Interviewer: An exposed leucine, set on a helix among lysines and an arginine, marks this site on a putative DNA-binding protein from Shewanella. Our binder is an antibody Fv.

Target: MKITQVSATLMAALFSLSVYAGEVSSQSKAPHKKVNINQVQQLNVNINTSSIEQLVLLKGIGESKAKAIVEYRESNGKFMAIGDLSKVKGIGAKLVDKNRLFLSL

Starting design: VH: EVQLVQSGAEVKKPGASVKVSCKASGYTPDDHMDHWVRQAPGQGLEWIGGIDPDDGKPFYRRKFQGRVTMTADTSTSTVYMELSSLRSEDTAVYYCARSLITTGHPFPYWGQGTLVTVSS VL: DVQVTQSPSSLSASVGDRVTITCRSSQSLYYSEDKYALSWYLHKPGKAPQLLIYEASNRASGVPDRFSGSGSGTDFTLTISSLQPEDFATYYCQQNLRLPYTFGQGTKVEIK

Structure prediction before any mutation:
């Protein structure tokens, strides 16, 4: 299981959300994570606000399709439903359905 | 059509863990995901989480995060759910289910259910 | 989280009756043109749940045509046009729009 964070944030500065802050932060090596349980968040990509770097985390969405998503919402306005993502050139309904669990508006 | 067959009933003490298996056989006509749903006595159906078999990545309902682990073994067509730190309110029938992606993620296929009883 | 609430919690009916069960969602379940992410299931003790309706109005394979689903937005209905002996069961709606998936509390249909 991977921790996937799509907030740009991060949150890197937020090591405080991890119990690891106590253990790992005293470590000399570069950061590394483990199993402490801060409730791991599932991938959640907002198709109206996410960056290209966040959009490429979706299955079957590479840089070209991510750019097309951004271009579409800039030219046509915000998506009003998740399924409208299939209006973007190169993104069909099947690809949207594959990712639907991980999408938000 | 696919059939989902689950492992047998379990009796556990509070604080223990349980691991339930769900083996698929037969044909699934679409891309799919596998899910776990439970029903406690006198209660309705509760979705626990699921797993995408293509990449093995699970997704959990927040209340189970930290206590549940879902895994898939593609070589045996089997998915597993392990629930730890059991409490009496975890007594339930646990179902696996398979969703079909292109029809809006309904659950047309279900295992027969596994009763997990947690008692002192 | 998206909540779905069924009404009624239970009902008594006779064979041949028309039965209507409603499901109301705390948020719209609209997904795309004419599609709503709402499913209906039948569940009998000792058996696995059975999918009846998906995307609000489509009957699953093998489901008799006396079962129909309708609704849009936040309000959905399962109708059994003429209740048969095998239809006495508990019925659940489920939203499939976003995680976590949630089920209604169930509607038990009992023989009068």

How should I read this ranked series of variants?

Designer: Every structure and binding outcome is computed, not measured. Numbering is sequential along each chain. Binder residues are marked heavy or light; all others are the target's.

Interviewer: Heavy D54, in CDR-H2, has no steady target contact. In the model, does heavy D54→E tighten or loosen the complex?

Designer: Neither; predicted binding is about the same, so the start remains the running best. Glutamate forms a salt bridge with K59, but losses elsewhere, including heavy D31's bridge to K98, may cancel the benefit.

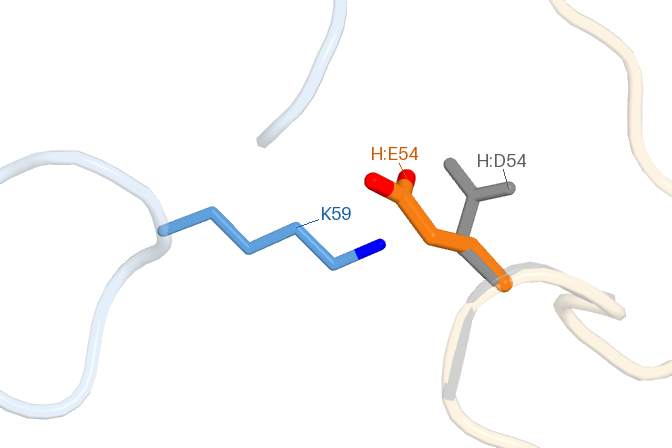
Heavy D54→E near target K59, with the old side chain gray, the new orange and target residues blue. In every panel, a dashed line is a polar contact in that particular model; only those that persist from model to model count as bonds in the text.

Interviewer: Heavy F59, in the same loop, rests against L101. Would heavy F59→R be expected to raise or lower binding?

Designer: Lower it sharply, most likely. No reliable pose emerges, but a positive charge plausibly suits neither the leucine nor its basic surroundings.

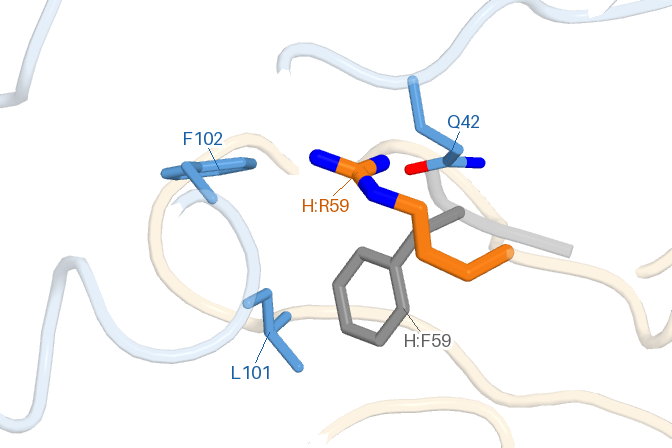
Heavy F59→R with target Q42, L101 and F102.

Interviewer: Heavy I101, in CDR-H3, lies against D97. Would heavy I101→Y strengthen the grip?

Designer: No, the predicted grip weakens. The binder cannot be placed confidently, so crowding by the larger ring is only a guess.

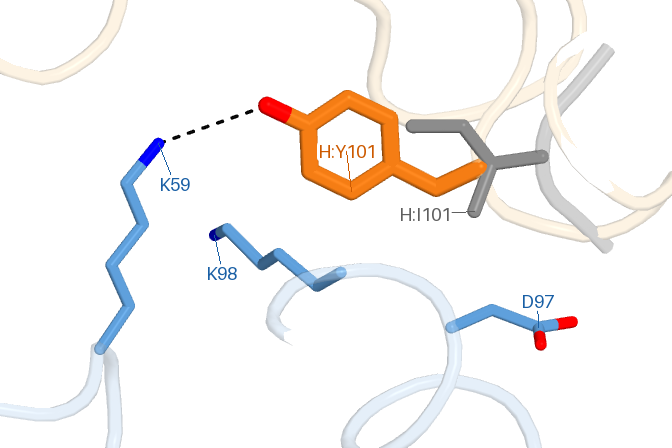
Heavy I101→Y with target K59, D97 and K98.

Interviewer: Heavy M33, in CDR-H1, contacts L101. True or false: heavy M33→Y would cost some binding.

Designer: False; predicted binding improves greatly, making this the running best. Tyrosine keeps L101, adds K59 and K98, and hydrogen-bonds to the K98 backbone. That anchoring apparently outweighs losing heavy D31's bridge to K98.

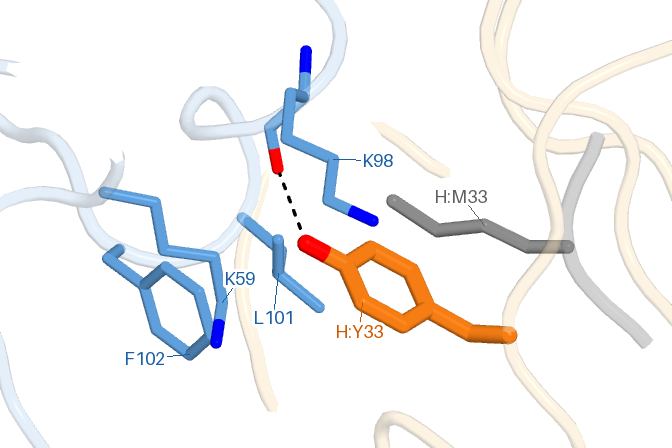
Heavy M33→Y with target K59, K98, L101 and F102.

Interviewer: Heavy D52, in CDR-H2, now pairs with K59 and K98. Can I order heavy D52→R without worrying about losing binding?

Designer: No, expect a steep drop. Arginine reaches F102 but puts positive charge beside K59, probably turning attraction into repulsion.

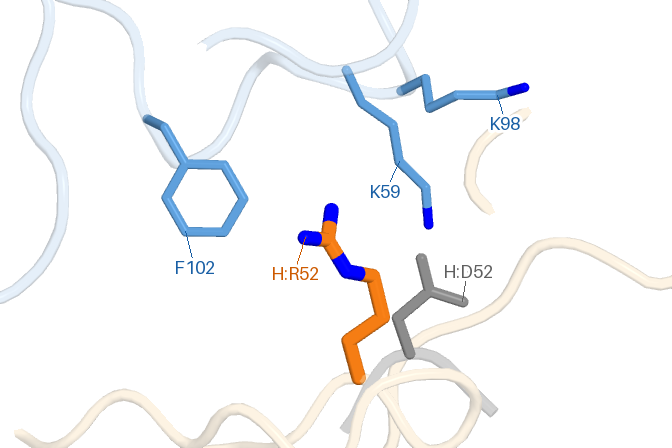
Heavy D52→R with target K59, K98 and F102.

Interviewer: Heavy I101 now touches both D97 and K98. Does heavy I101→Q tighten or loosen the complex?

Designer: It loosens the modelled complex greatly. Glutamine keeps K98 and adds a backbone hydrogen bond there, but leaves D97. Isoleucine's compact, nonpolar shape may simply fit better.

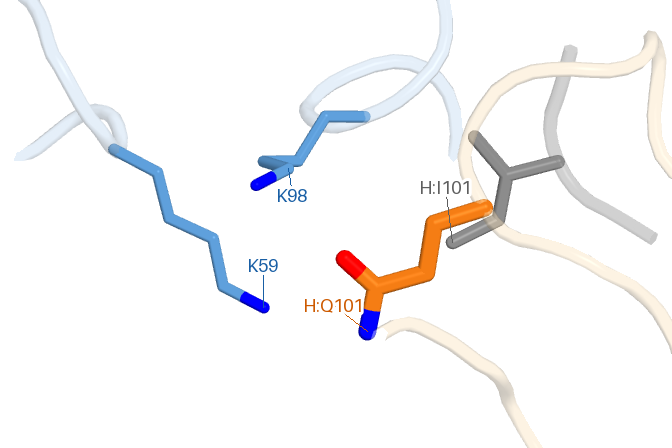
Heavy I101→Q with target K59 and K98.

Interviewer: Light Y31, in CDR-L1, nestles against I82, G83 and R100, hydrogen-bonding to D97 and, backbone to backbone, G83. Would light Y31→F raise or lower binding?

Designer: Lower it, the prediction says. The binder sits differently, and phenylalanine keeps only the G83 bond and R100 contact. The missing hydroxyl may have steadied the loop through D97.

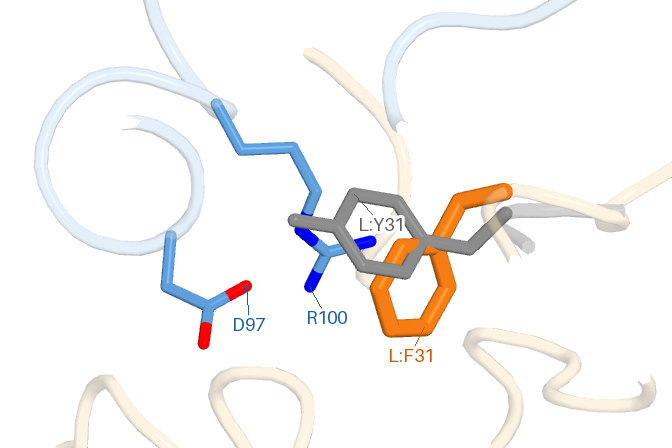
Light Y31→F with target D97 and R100.

Interviewer: Heavy D55, in CDR-H2, forms a salt bridge with K59. Would heavy D55→T strengthen the grip?

Designer: No, the modelled grip weakens. Neutral threonine only grazes K59. Heavy D54 takes up a bridge to that lysine, seemingly without making up the loss.

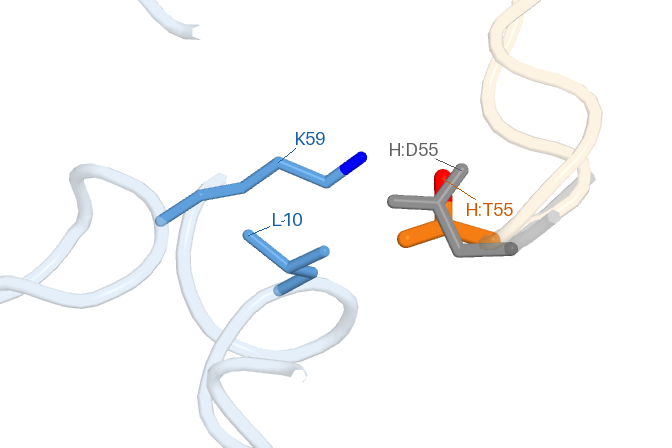
Heavy D55→T with target L10 and K59.

Interviewer: Light E55, in CDR-L2, just brushes R100. True or false: light E55→D would cost binding.

Designer: True, predicted binding falls. The shorter acid has no lasting contact, and light Y31 loses its D97 bond and its packing against I82 and G83. The harm may therefore be indirect.

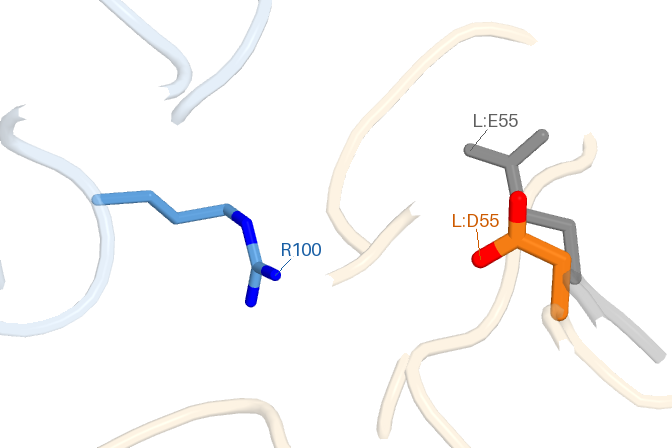
Light E55→D with target R100.

Interviewer: Heavy Y33 touches K59, K98 and L101 and bonds to the K98 backbone. Can I safely order heavy Y33→F?

Designer: No, computed binding drops sharply. Phenylalanine retains only L101. This step removes just the hydroxyl, suggesting that its hydrogen bond holds the ring against the lysines.

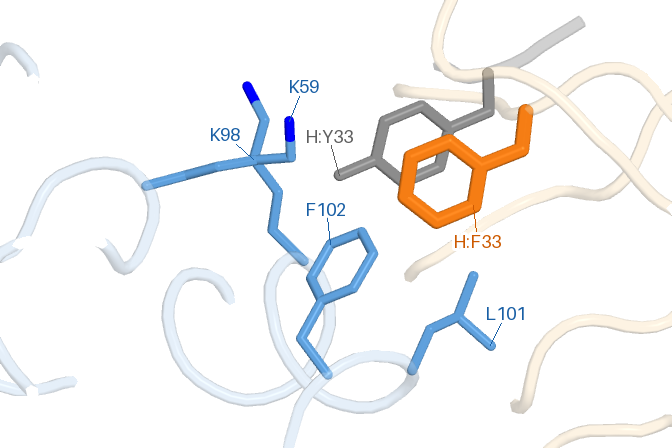
Heavy Y33→F with target K59, K98, L101 and F102.

Interviewer: Does heavy Y33→W, offering those same partners a larger ring, tighten or loosen the complex?

Designer: It loosens the predicted complex greatly. Again only L101 remains. Tryptophan can donate a hydrogen bond, but presumably not from where tyrosine's hydroxyl sits.

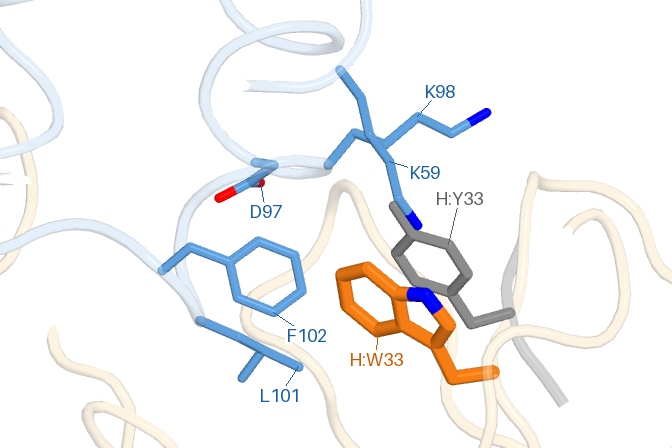
Heavy Y33→W with target K59, D97, K98, L101 and F102.

Interviewer: That tyrosine lies against two lysines. Would an acid, heavy Y33→D, raise or lower binding?

Designer: Lower it a great deal, by prediction. There is no dependable pose to inspect, but charge alone probably cannot replace tyrosine's reach and packing surface.

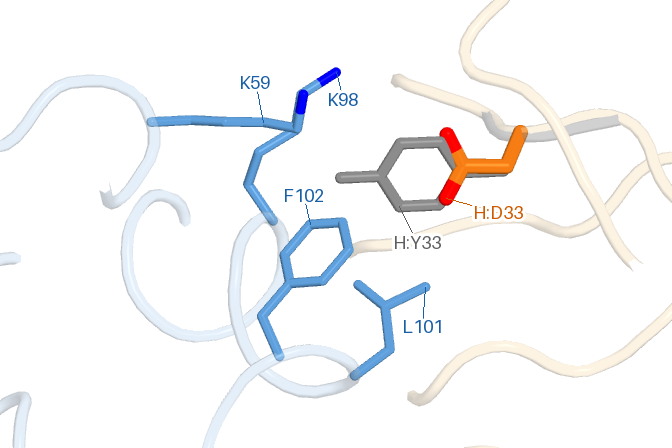
Heavy Y33→D with target K59, K98, L101 and F102.

Interviewer: Light Y31 contacts R100, along with I82, G83 and D97. Would light Y31→D strengthen the grip?

Designer: No, the computed grip is far weaker. Aspartate gains a salt bridge to R100 and a backbone bond to I82, but gives up G83 and D97. An ion pair seems a poor trade for the ring's broad contact.

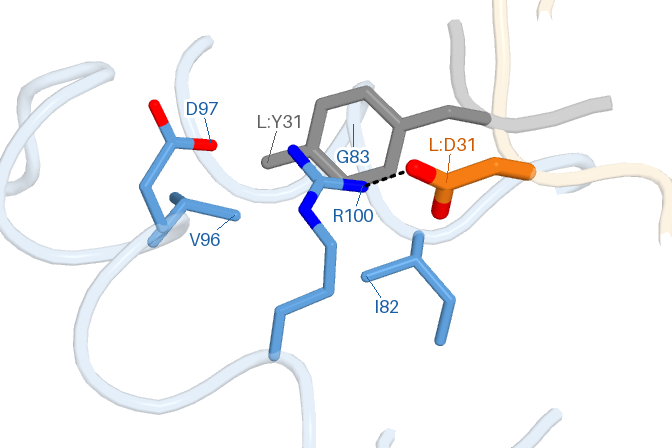
Light Y31→D with target I82, G83, D97 and R100.

Interviewer: Heavy I101 still sits against D97 and K98. True or false: heavy I101→K would cost binding.

Designer: True, and the predicted loss is large, with no trustworthy pose. Lysine might be repelled by K98, though the tyrosine and glutamine swaps suggest a broader preference for isoleucine's shape.

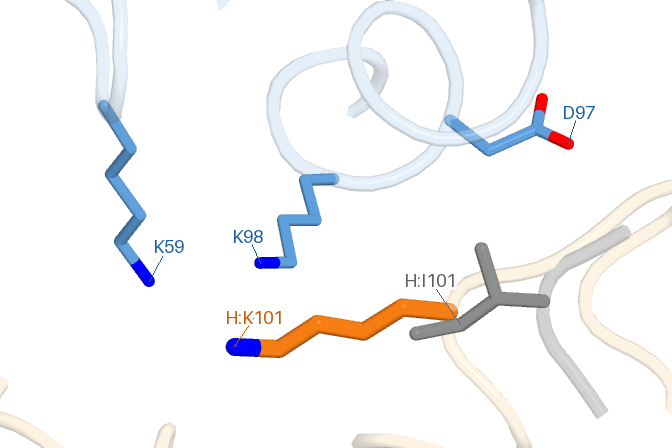
Heavy I101→K with target K59, D97 and K98.

Interviewer: Light Y101, in CDR-L3, leans on target L101. Can I order light Y101→L without losing binding?

Designer: Yes, binding is expected to improve, and this becomes the running best. The new leucine hardly meets target L101, but heavy Y33 reaches F102, and the backbones of heavy G104 and light L97 bond to R100. Some packing is lost, including heavy F59 on target L101. Perhaps the smaller side chain lets the loops settle better.

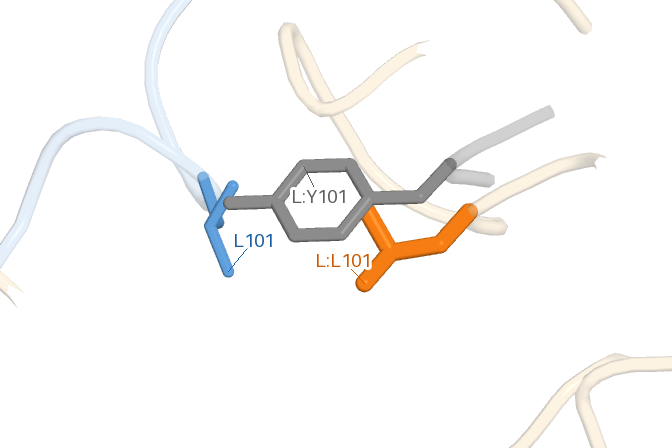
Light Y101→L with target L101.

Interviewer: Heavy F59 now rests on F102. Does heavy F59→L tighten or loosen the complex?

Designer: It loosens the modelled complex. Leucine still meets F102, but heavy D54's bridge to K98 and light L97's bond to R100 disappear while other packing returns. These mixed changes give no clear explanation; an aromatic partner may suit F102 better.

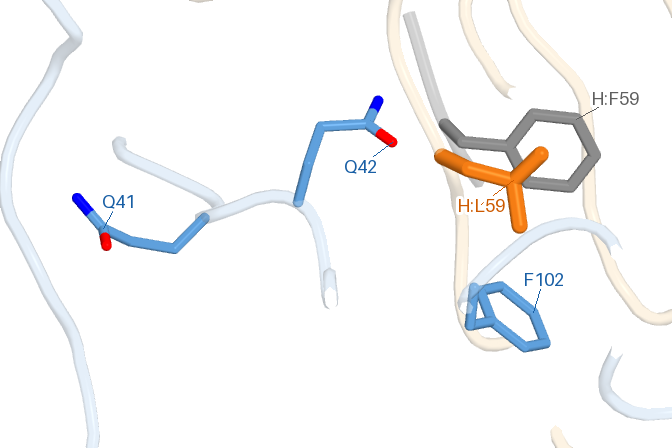
Heavy F59→L with target Q41, Q42 and F102.

Interviewer: Light L99, in CDR-L3, contacts target L101 and F102. Relative to the running best, would light L99→A raise or lower binding?

Designer: Raise it, according to the model, so the swap is kept. Alanine touches L43 and bonds backbone to backbone with target L101. Meanwhile heavy K57 reaches Q39, and heavy P58 meets V40 and forms a backbone bond with Q41. Less bulk plausibly lets the backbones approach.

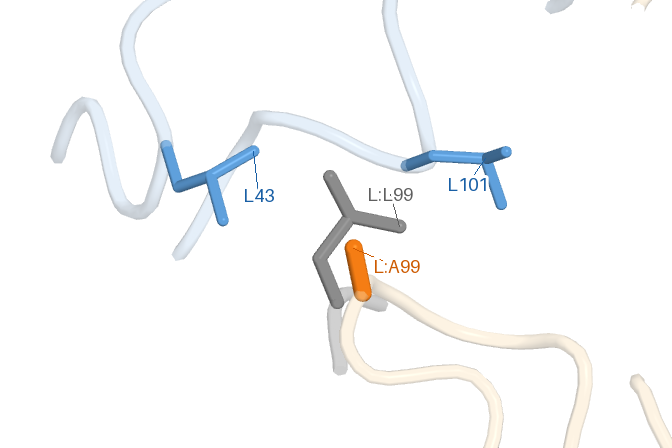
Light L99→A with target L43 and L101.

Interviewer: Which design ranks highest overall?

Designer: The one carrying heavy M33→Y, light Y101→L and light L99→A. It is predicted to bind far better than the start, with a confidently modelled interface.

Final design: VH: EVQLVQSGAEVKKPGASVKVSCKASGYTPDDHYDHWVRQAPGQGLEWIGGIDPDDGKPFYRRKFQGRVTMTADTSTSTVYMELSSLRSEDTAVYYCARSLITTGHPFPYWGQGTLVTVSS VL: DVQVTQSPSSLSASVGDRVTITCRSSQSLYYSEDKYALSWYLHKPGKAPQLLIYEASNRASGVPDRFSGSGSGTDFTLTISSLQPEDFATYYCQQNLRAPLTFGQGTKVEIK

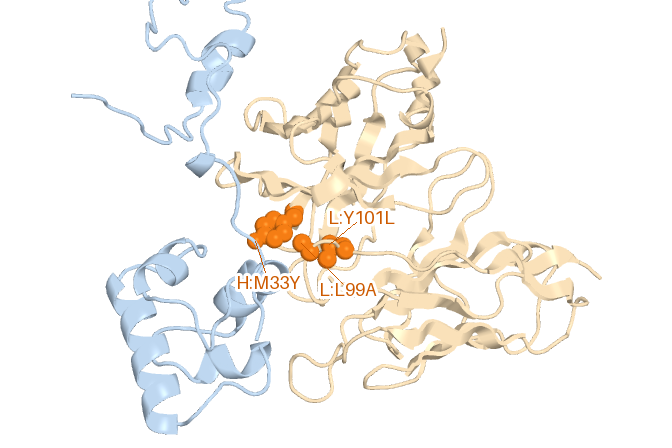
The final complex, with the target pale blue, the binder pale orange and side chains that differ from the start as orange spheres.

Interviewer: What does this target want from a binder?

Designer: The predictions favor covering target L101 and F102 while satisfying the basic residues around them. Heavy Y33 serves both ends, with a ring for packing and a hydroxyl for the K98 backbone. Acids at heavy 52 and 55 pair with K59. Phenylalanine is preferred at heavy 59, isoleucine at heavy 101 and tyrosine at light 31, while the CDR-H3 and CDR-L3 backbones hold R100.

In CDR-L3, the predictions favor smaller nonpolar side chains: alanine at light 99 and leucine at light 101. They argue against adding positive charge near this basic patch, removing the hydroxyl from heavy Y33 or light Y31, or trading either ring for an acid just because a lysine or arginine is close.